# Side-chain changes in a minibinder against the UPF0102 protein Pr1d_22390

The target, the UPF0102 protein Pr1d_22390 from Planctomycetota, was represented by this sequence: MTSLLTWLPFSFRSAPKSLGERGEIAAARFLKRAGYRIVTTRHRKRYGEIDIIAVDYSASSDTVVFVEVKTRRLDDTTQPAEAVDSARQRRLTHAGLAFLKGHGLLEYASRFDVIEVVWPENQKLPSIRHILDAFPAVGQGQMYS

The starting design was a 66-residue minibinder: MDNKERIKASRAARRALKAKGYGLEVFQNEDDTATLKVFTPKGERAFHVANKADLDEFVRYVESLQ

In silico complex, binder last:
């Protein structure tokens, strides 16, 4: 039964949310509170899965922000806020490009951010670290169109 | 802190830092306060933000950067 519940959207669930789902919800709320517009969560396209897609209205031109959410418990104290490895960067870049192309948004600025959510077992609220421009967008991975 | 004020301040900070090319990390602490870290060539500096006055101080700092 538990595996079937992981296939349902958040709005259809009555079971406790997983740590990863809670982390994504917290990250989206954090972005909304910082003035981003959330376009979608758990966006899936043939080029990978993007956790959150948002728009940042703070610049003179709007920026499409592709967000990778990393959620962990306090017991995992290593950190770093580690870089997304190059294979993951390529997958996210391809997924982001597919999104921009599919929606006619190629002329928008875009960037990749990371949000780390640290949620100890005994805490009502997580700690959230938002790393803006965590890795370069599409530059190296887009050379071969 | 009022939601509108938080949004304004967050956008202002991002705009100012973007114009100067400096890095920003935003920590939402477990008590719903924030820690803002600015990365300049001279190092990093952190600001604890719990209210509008703290946010205004942060924005003034960013605006004073070269």

The site combined a target strand with a neighbouring helix and loops. The binder's first strand paired with target I128 and H130, while its first helix lay against target R33–Y36 and D56–S58. All structures described here, and all gains and losses in binding, were computed rather than measured. Each mutant was made from the running best, initially the starting design, and compared with it.

## N3T and R6H

With N3T and R6H in the binder, predicted binding worsened. In the first helix, N3 had grazed target R33, while R6 had rested against it, despite their like charges, and hydrogen-bonded to its backbone. The mutant could not be placed reliably, leaving the cause unresolved.

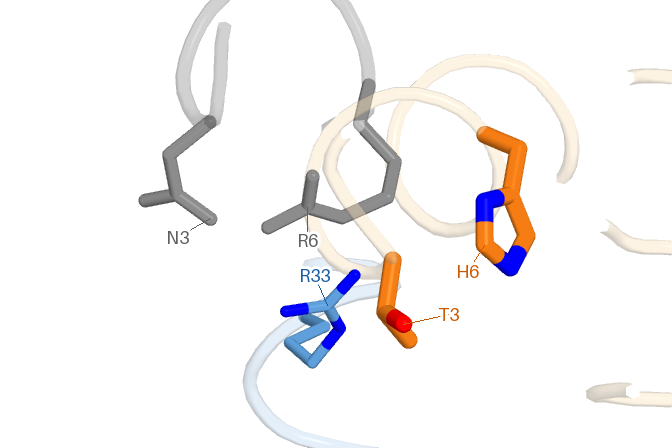
R6H and N3T overlaid on the earlier pose near target R33, with old side chains gray, new ones orange and target residues blue. Throughout, dashed lines are the polar contacts of just the one model drawn; only those that persist from model to model count as bonds in the text.

## R11M and R14I

The R11M/R14I variant was predicted to engage the target less strongly than the running best. From the binder helix, R11 had contacted target Y57 and S58, while R14 had formed a salt bridge with target D56 and a hydrogen bond to the A34 backbone. No dependable pose emerged, but neither hydrophobic replacement could supply such polar bonds.

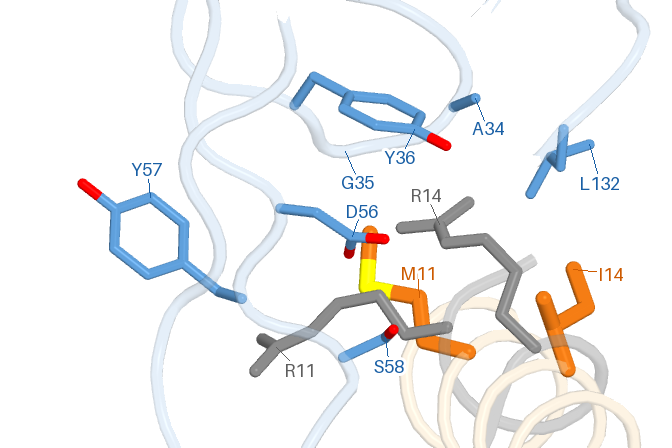
R14I and R11M overlaid on the earlier pose near target A34, Y36, D56 and S58.

## R6E and V26L

The binder bearing R6E and V26L was expected to bind less tightly than the running best. R6E reversed a charge beside target R33, and V26L enlarged a strand residue that had touched target F30 and paired with H130. Although glutamate might have attracted R33, the mutant's position was too uncertain to tell.

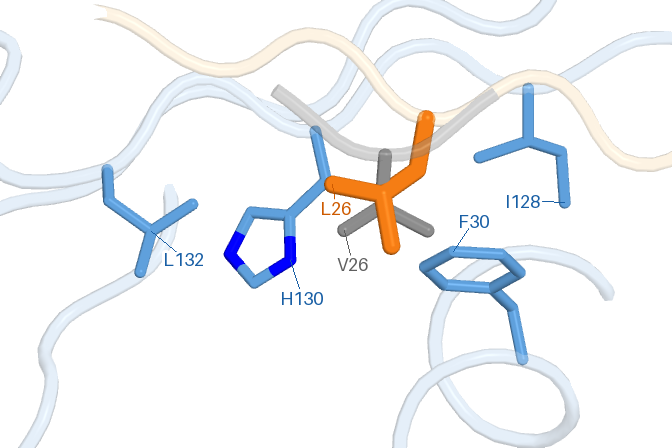
V26L with target F30, I128, H130 and L132.

## N3W and E25W

Following N3W and E25W, the complex showed impaired binding in the model. Binder N3 had been peripheral, whereas E25, on the first strand, had formed a salt bridge with target R129 and leaned on I131. Losing that charge pair may have mattered, although the new contacts could not be established.

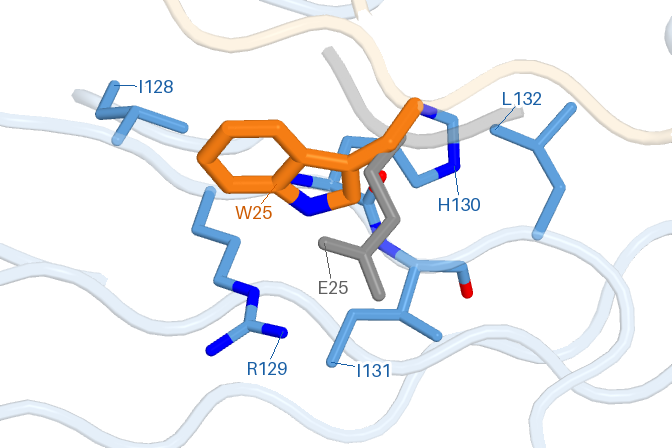
E25W overlaid on the earlier pose beside target I128–L132.

## R11S and L24F

The computed verdict on R11S with L24F was weaker binding. Serine shortened the helix side chain that had reached target Y57 and S58, and phenylalanine added bulk where the binder strand met target L132. Without a trustworthy pose, lost reach could not be distinguished from crowding.

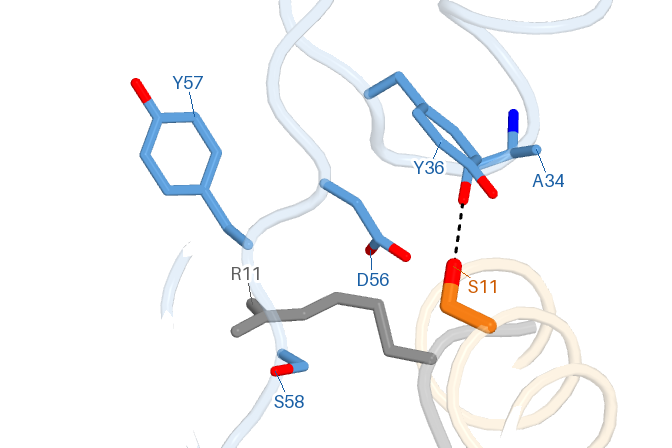
R11S with target A34, Y36 and D56–S58.

## F27K and E30D

The F27K/E30D variant engaged the target less strongly than the running best in the prediction. Binder F27 had lain against target R129, and binder loop residue E30 had hydrogen-bonded to target Q123. Lysine might have repelled the arginine and aspartate fallen short, but the mutant's placement remained uncertain.

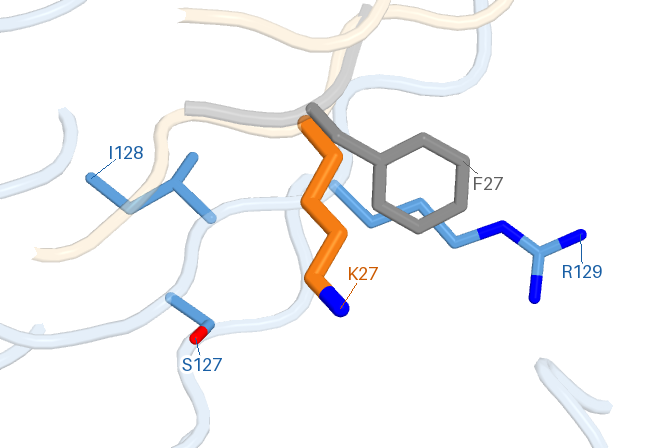
F27K overlaid on the earlier pose beside target S127, I128 and R129.

## I7E and V26H

The binder carrying I7E and V26H was predicted to hold the target less tightly than the running best. Both changes made hydrophobic contact residues polar: I7 had rested on target G35, and V26 on target F30. No convincing arrangement was obtained to show how either replacement sat.

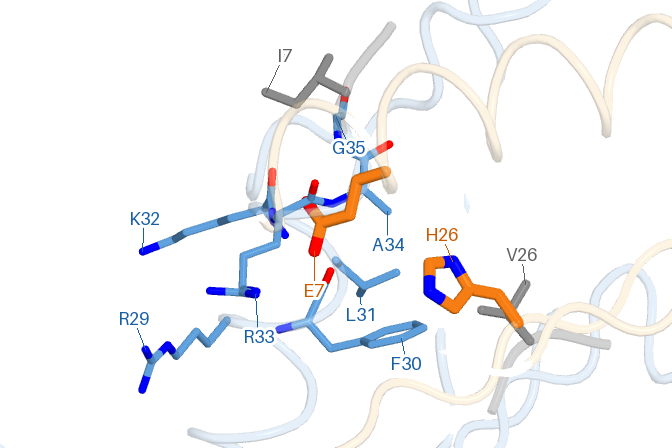
V26H and I7E overlaid on the earlier pose near target R29–G35.

## R6M and R11Q

After R6M and R11Q, modelled binding declined. The binder helix gave up the arginines that had met target R33 and target Y57 and S58, respectively. The shorter, neutral replacements may have served these surfaces less well, though their contacts could not be assigned.

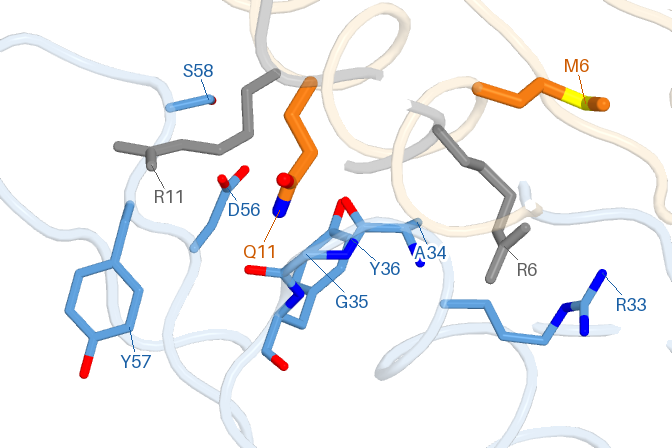
R11Q and R6M overlaid on the earlier pose near target R33–Y36 and D56–S58.

## R14E and D32A

With R14E and D32A, predicted binding fell. R14E put a negative charge where the binder had paired with target D56, and D32A, on the second strand, removed the acidic partner of target R33. Poorer charge matching was a plausible cause, although the binding geometry was undetermined.

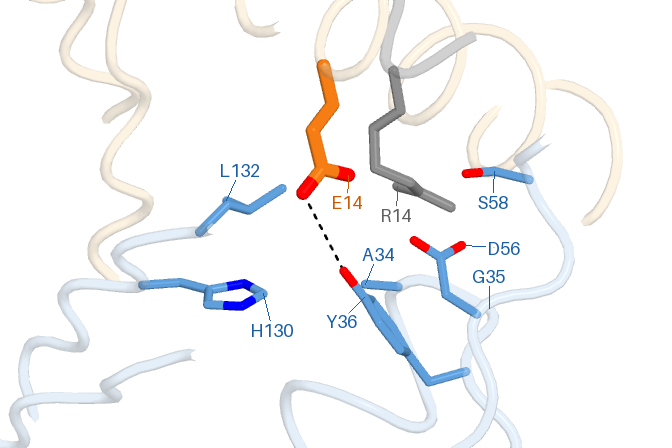
R14E with target A34, Y36, D56 and L132.

## R6F and I7T

The R6F/I7T variant was computed to bind less strongly than the running best, still the starting design. Phenylalanine could not reproduce the arginine's hydrogen bond to target R33, and threonine offered less hydrophobic surface to target G35. The model gave no firm placement with which to test either explanation.

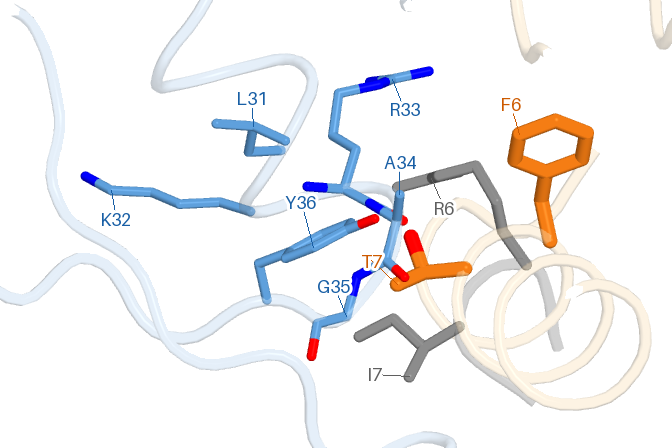
I7T and R6F overlaid on the earlier pose near target L31–Y36.

## R14H and N29Y

The binder bearing R14H and N29Y was predicted to engage the target far more tightly, and became the running best. Whereas R14 had faced target A34 and D56, H14 lay against target R111 and L132 and hydrogen-bonded to D133. Binder R11 took over the D56 salt bridge and the bond to the A34 backbone, binder I7 met A34, and binder R6 left target R33.

The compact histidine may thus have let the helix settle differently, gaining a polar partner and relieving a close approach of positive charges. On the binder strand, Y29 only brushed target S127, much as N29 had brushed P126. The contacts pointed towards H14, but neither change was tested alone.

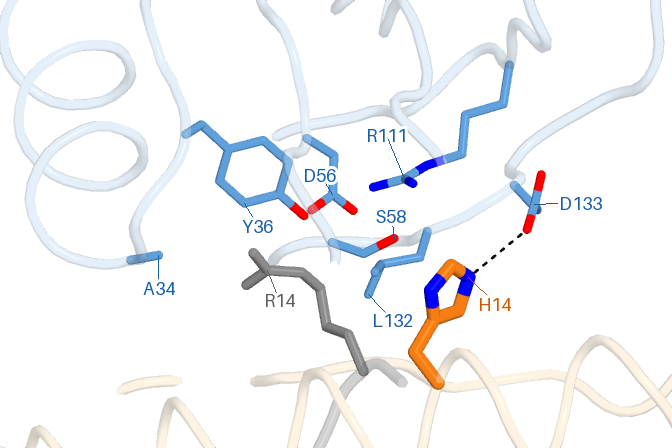
R14H with target A34, D56, R111, L132 and D133.

## R15A and V26A

Following R15A and V26A, predicted binding was severely impaired. Binder R15 had touched target S58 from the helix, while V26 had paired with target H130 through its backbone. Alanine can make that backbone bond but favors strands less than valine, so both strand stability and helix contact may have suffered. No reliable complex was available to check this.

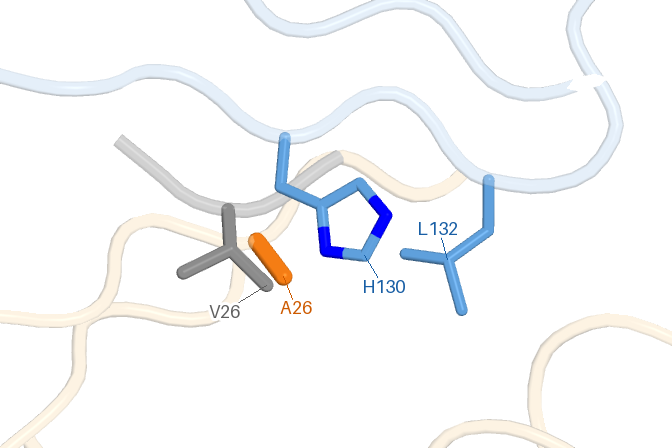
V26A with target H130 and L132.

## E25D and E30P

The computed verdict on E25D with E30P was poorer binding. D25 kept the contact with target I131 but lost the salt bridge to R129, probably because aspartate was too short. In the binder loop, E30 had touched target Q123 and L125, whereas P30 lay against L125, P126 and S127. Neither change was kept from this mutant.

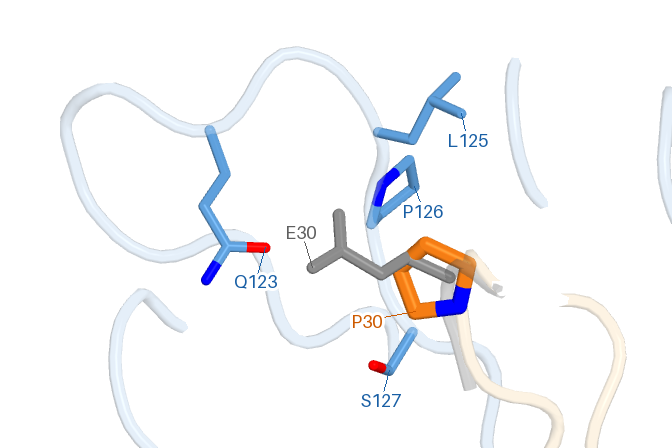
E30P with target Q123, L125, P126 and S127.

## H14Y and Q28W

The H14Y/Q28W variant was predicted to engage the target far less strongly than the running best. Binder H14 had fitted against target R111 and L132 while bonding to D133, and strand residue Q28 had touched target F30 and paired with I128. Larger rings may have crowded either position, but the mutant could not be positioned with confidence.

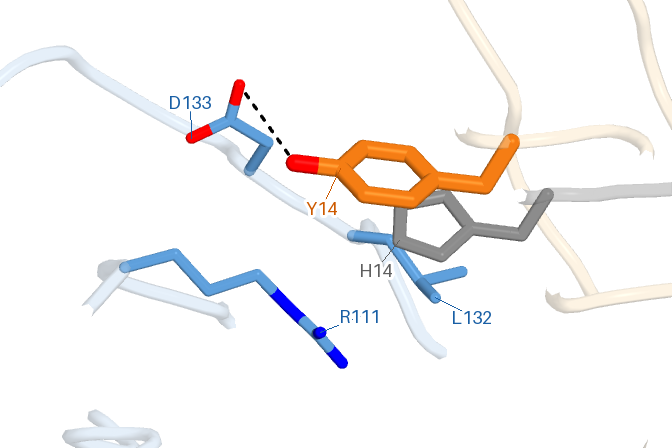
H14Y with target R111, L132 and D133.

## N3S and E30P

The binder carrying N3S and E30P was expected to bind more tightly than the running best, and replaced it. S3 hydrogen-bonded to target R33, where N3 had made no lasting contact. P30 kept the loop against target L125 and exchanged Q123 for S127.

Proline may have stiffened the loop usefully. However, the same change had accompanied a predicted loss when paired with E25D, so the partner change evidently mattered and proline's own contribution remained unknown.

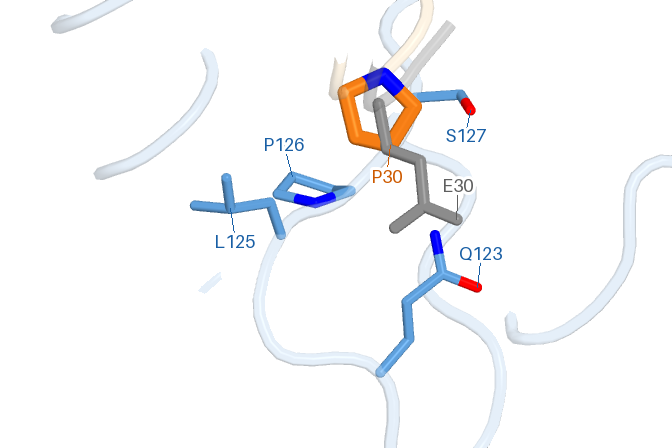
E30P beside target Q123 and L125–S127.

## K18Y and D32W

After K18Y and D32W, the modelled complex showed weaker binding. Binder K18, on the helix, had formed a salt bridge with target D133, as binder D32 had with target R33. Each aromatic replacement still touched the same partner, suggesting that packing alone did not compensate for the lost charge pairing.

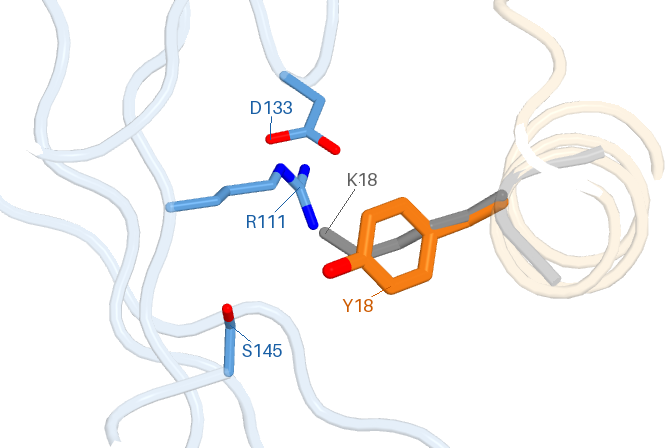
K18Y with target R111, D133 and S145.

## R11H and V26H

With R11H and V26H, predicted binding worsened greatly. H11 hydrogen-bonded to target Y36 and touched H130 and L132, but lacked the arginine's bonds to target D56 and A34. Binder H26 retained its backbone pairing and, along with binder I7, met target F30, while binder L24 lost both its backbone bond and its packing with target L132. The new contacts apparently could not offset a loosened helix anchor and shorter strand pairing.

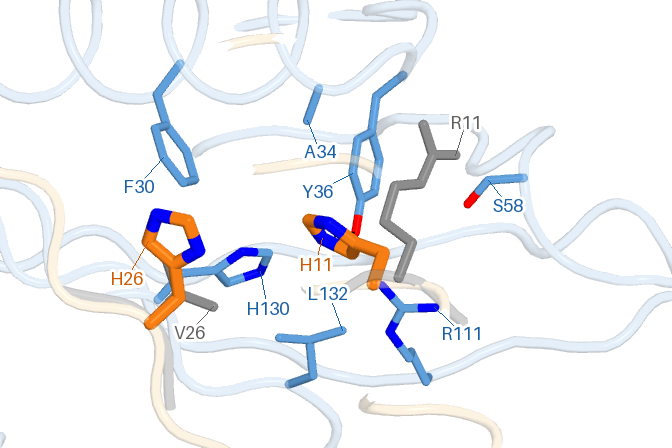
R11H and V26H with target F30, A34, Y36, H130 and L132.

## H14V and Q28W

The H14V/Q28W variant was computed to engage the target far less strongly than the running best. Valine could not make histidine's hydrogen bond to target D133, and tryptophan added bulk beside target F30; no credible pose resulted. Both mutants containing Q28W fared very poorly, but both also lacked H14, so the blame could not be divided.

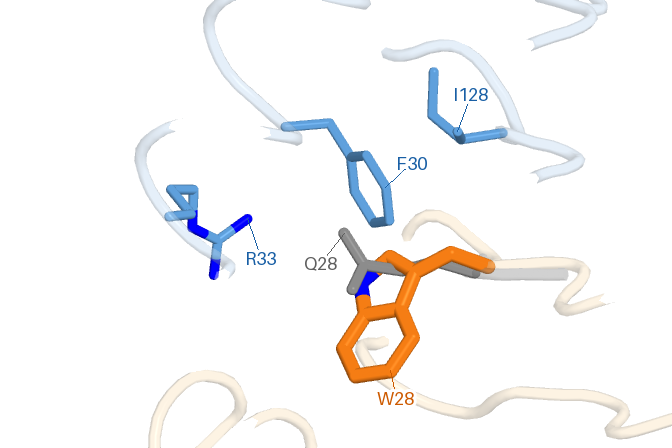
Q28W with target F30, R33 and I128.

## I7G and S10V

The binder bearing I7G and S10V was predicted to bind more tightly than the running best, and both helix changes were kept. G7 only skimmed target A34, against which I7 had rested, and position 10 made no persistent contact before or after. Elsewhere, binder K4 gained a backbone-to-backbone hydrogen bond with target R33, and binder R11 gained packing against target Y36 and D56. Removing bulk may have let the helix approach more closely, although the changed residues' own contacts did not explain the gain.

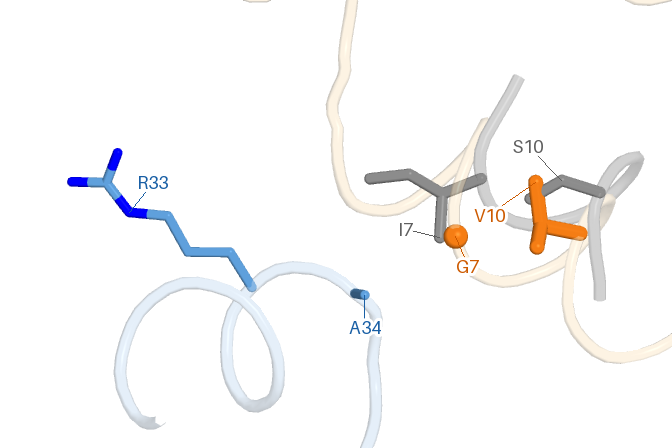
I7G and S10V with target R33 and A34.

## The design and its interface

The best design overall carried N3S, I7G, S10V, R14H, N29Y and E30P. Its interface was confidently modelled, and its predicted binding was far better than that of the start.

Its sequence was: MDSKERGKAVRAAHRALKAKGYGLEVFQYPDDTATLKVFTPKGERAFHVANKADLDEFVRYVESLQ

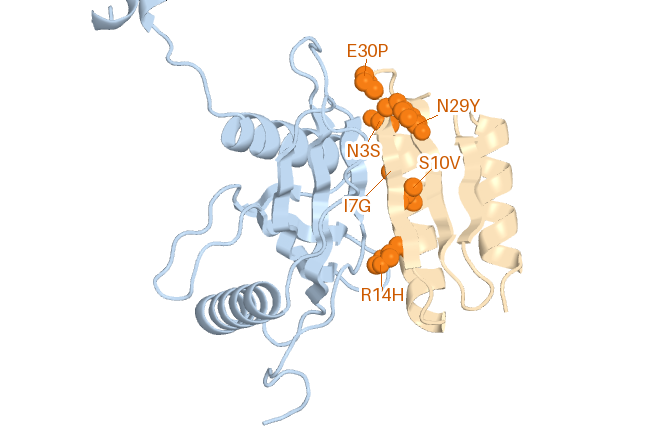
The whole final complex, with the target pale blue, the binder pale orange and side chains that differ from the start as orange spheres.

The predictions favored a binder strand whose L24, V26 and Q28 backbones paired with target L132, H130 and I128. Alongside these, a glutamate at binder position 25 reached target R129, and an aromatic ring at 27 lay against it. On the binder helix, they favored arginines at 11 and 15 for target D56, a compact histidine at 14 for target R111, L132 and D133, and lysine at 18 for D133. Small residues at 3 and 7, valine at 10, tyrosine at 29 and proline at 30 accompanied gains, though always within paired changes.

With the same caveat, the predictions favored avoiding shortened or uncharged replacements for salt-bridging side chains, any tested substitute for binder V26, and tryptophan at 28 combined with loss of H14.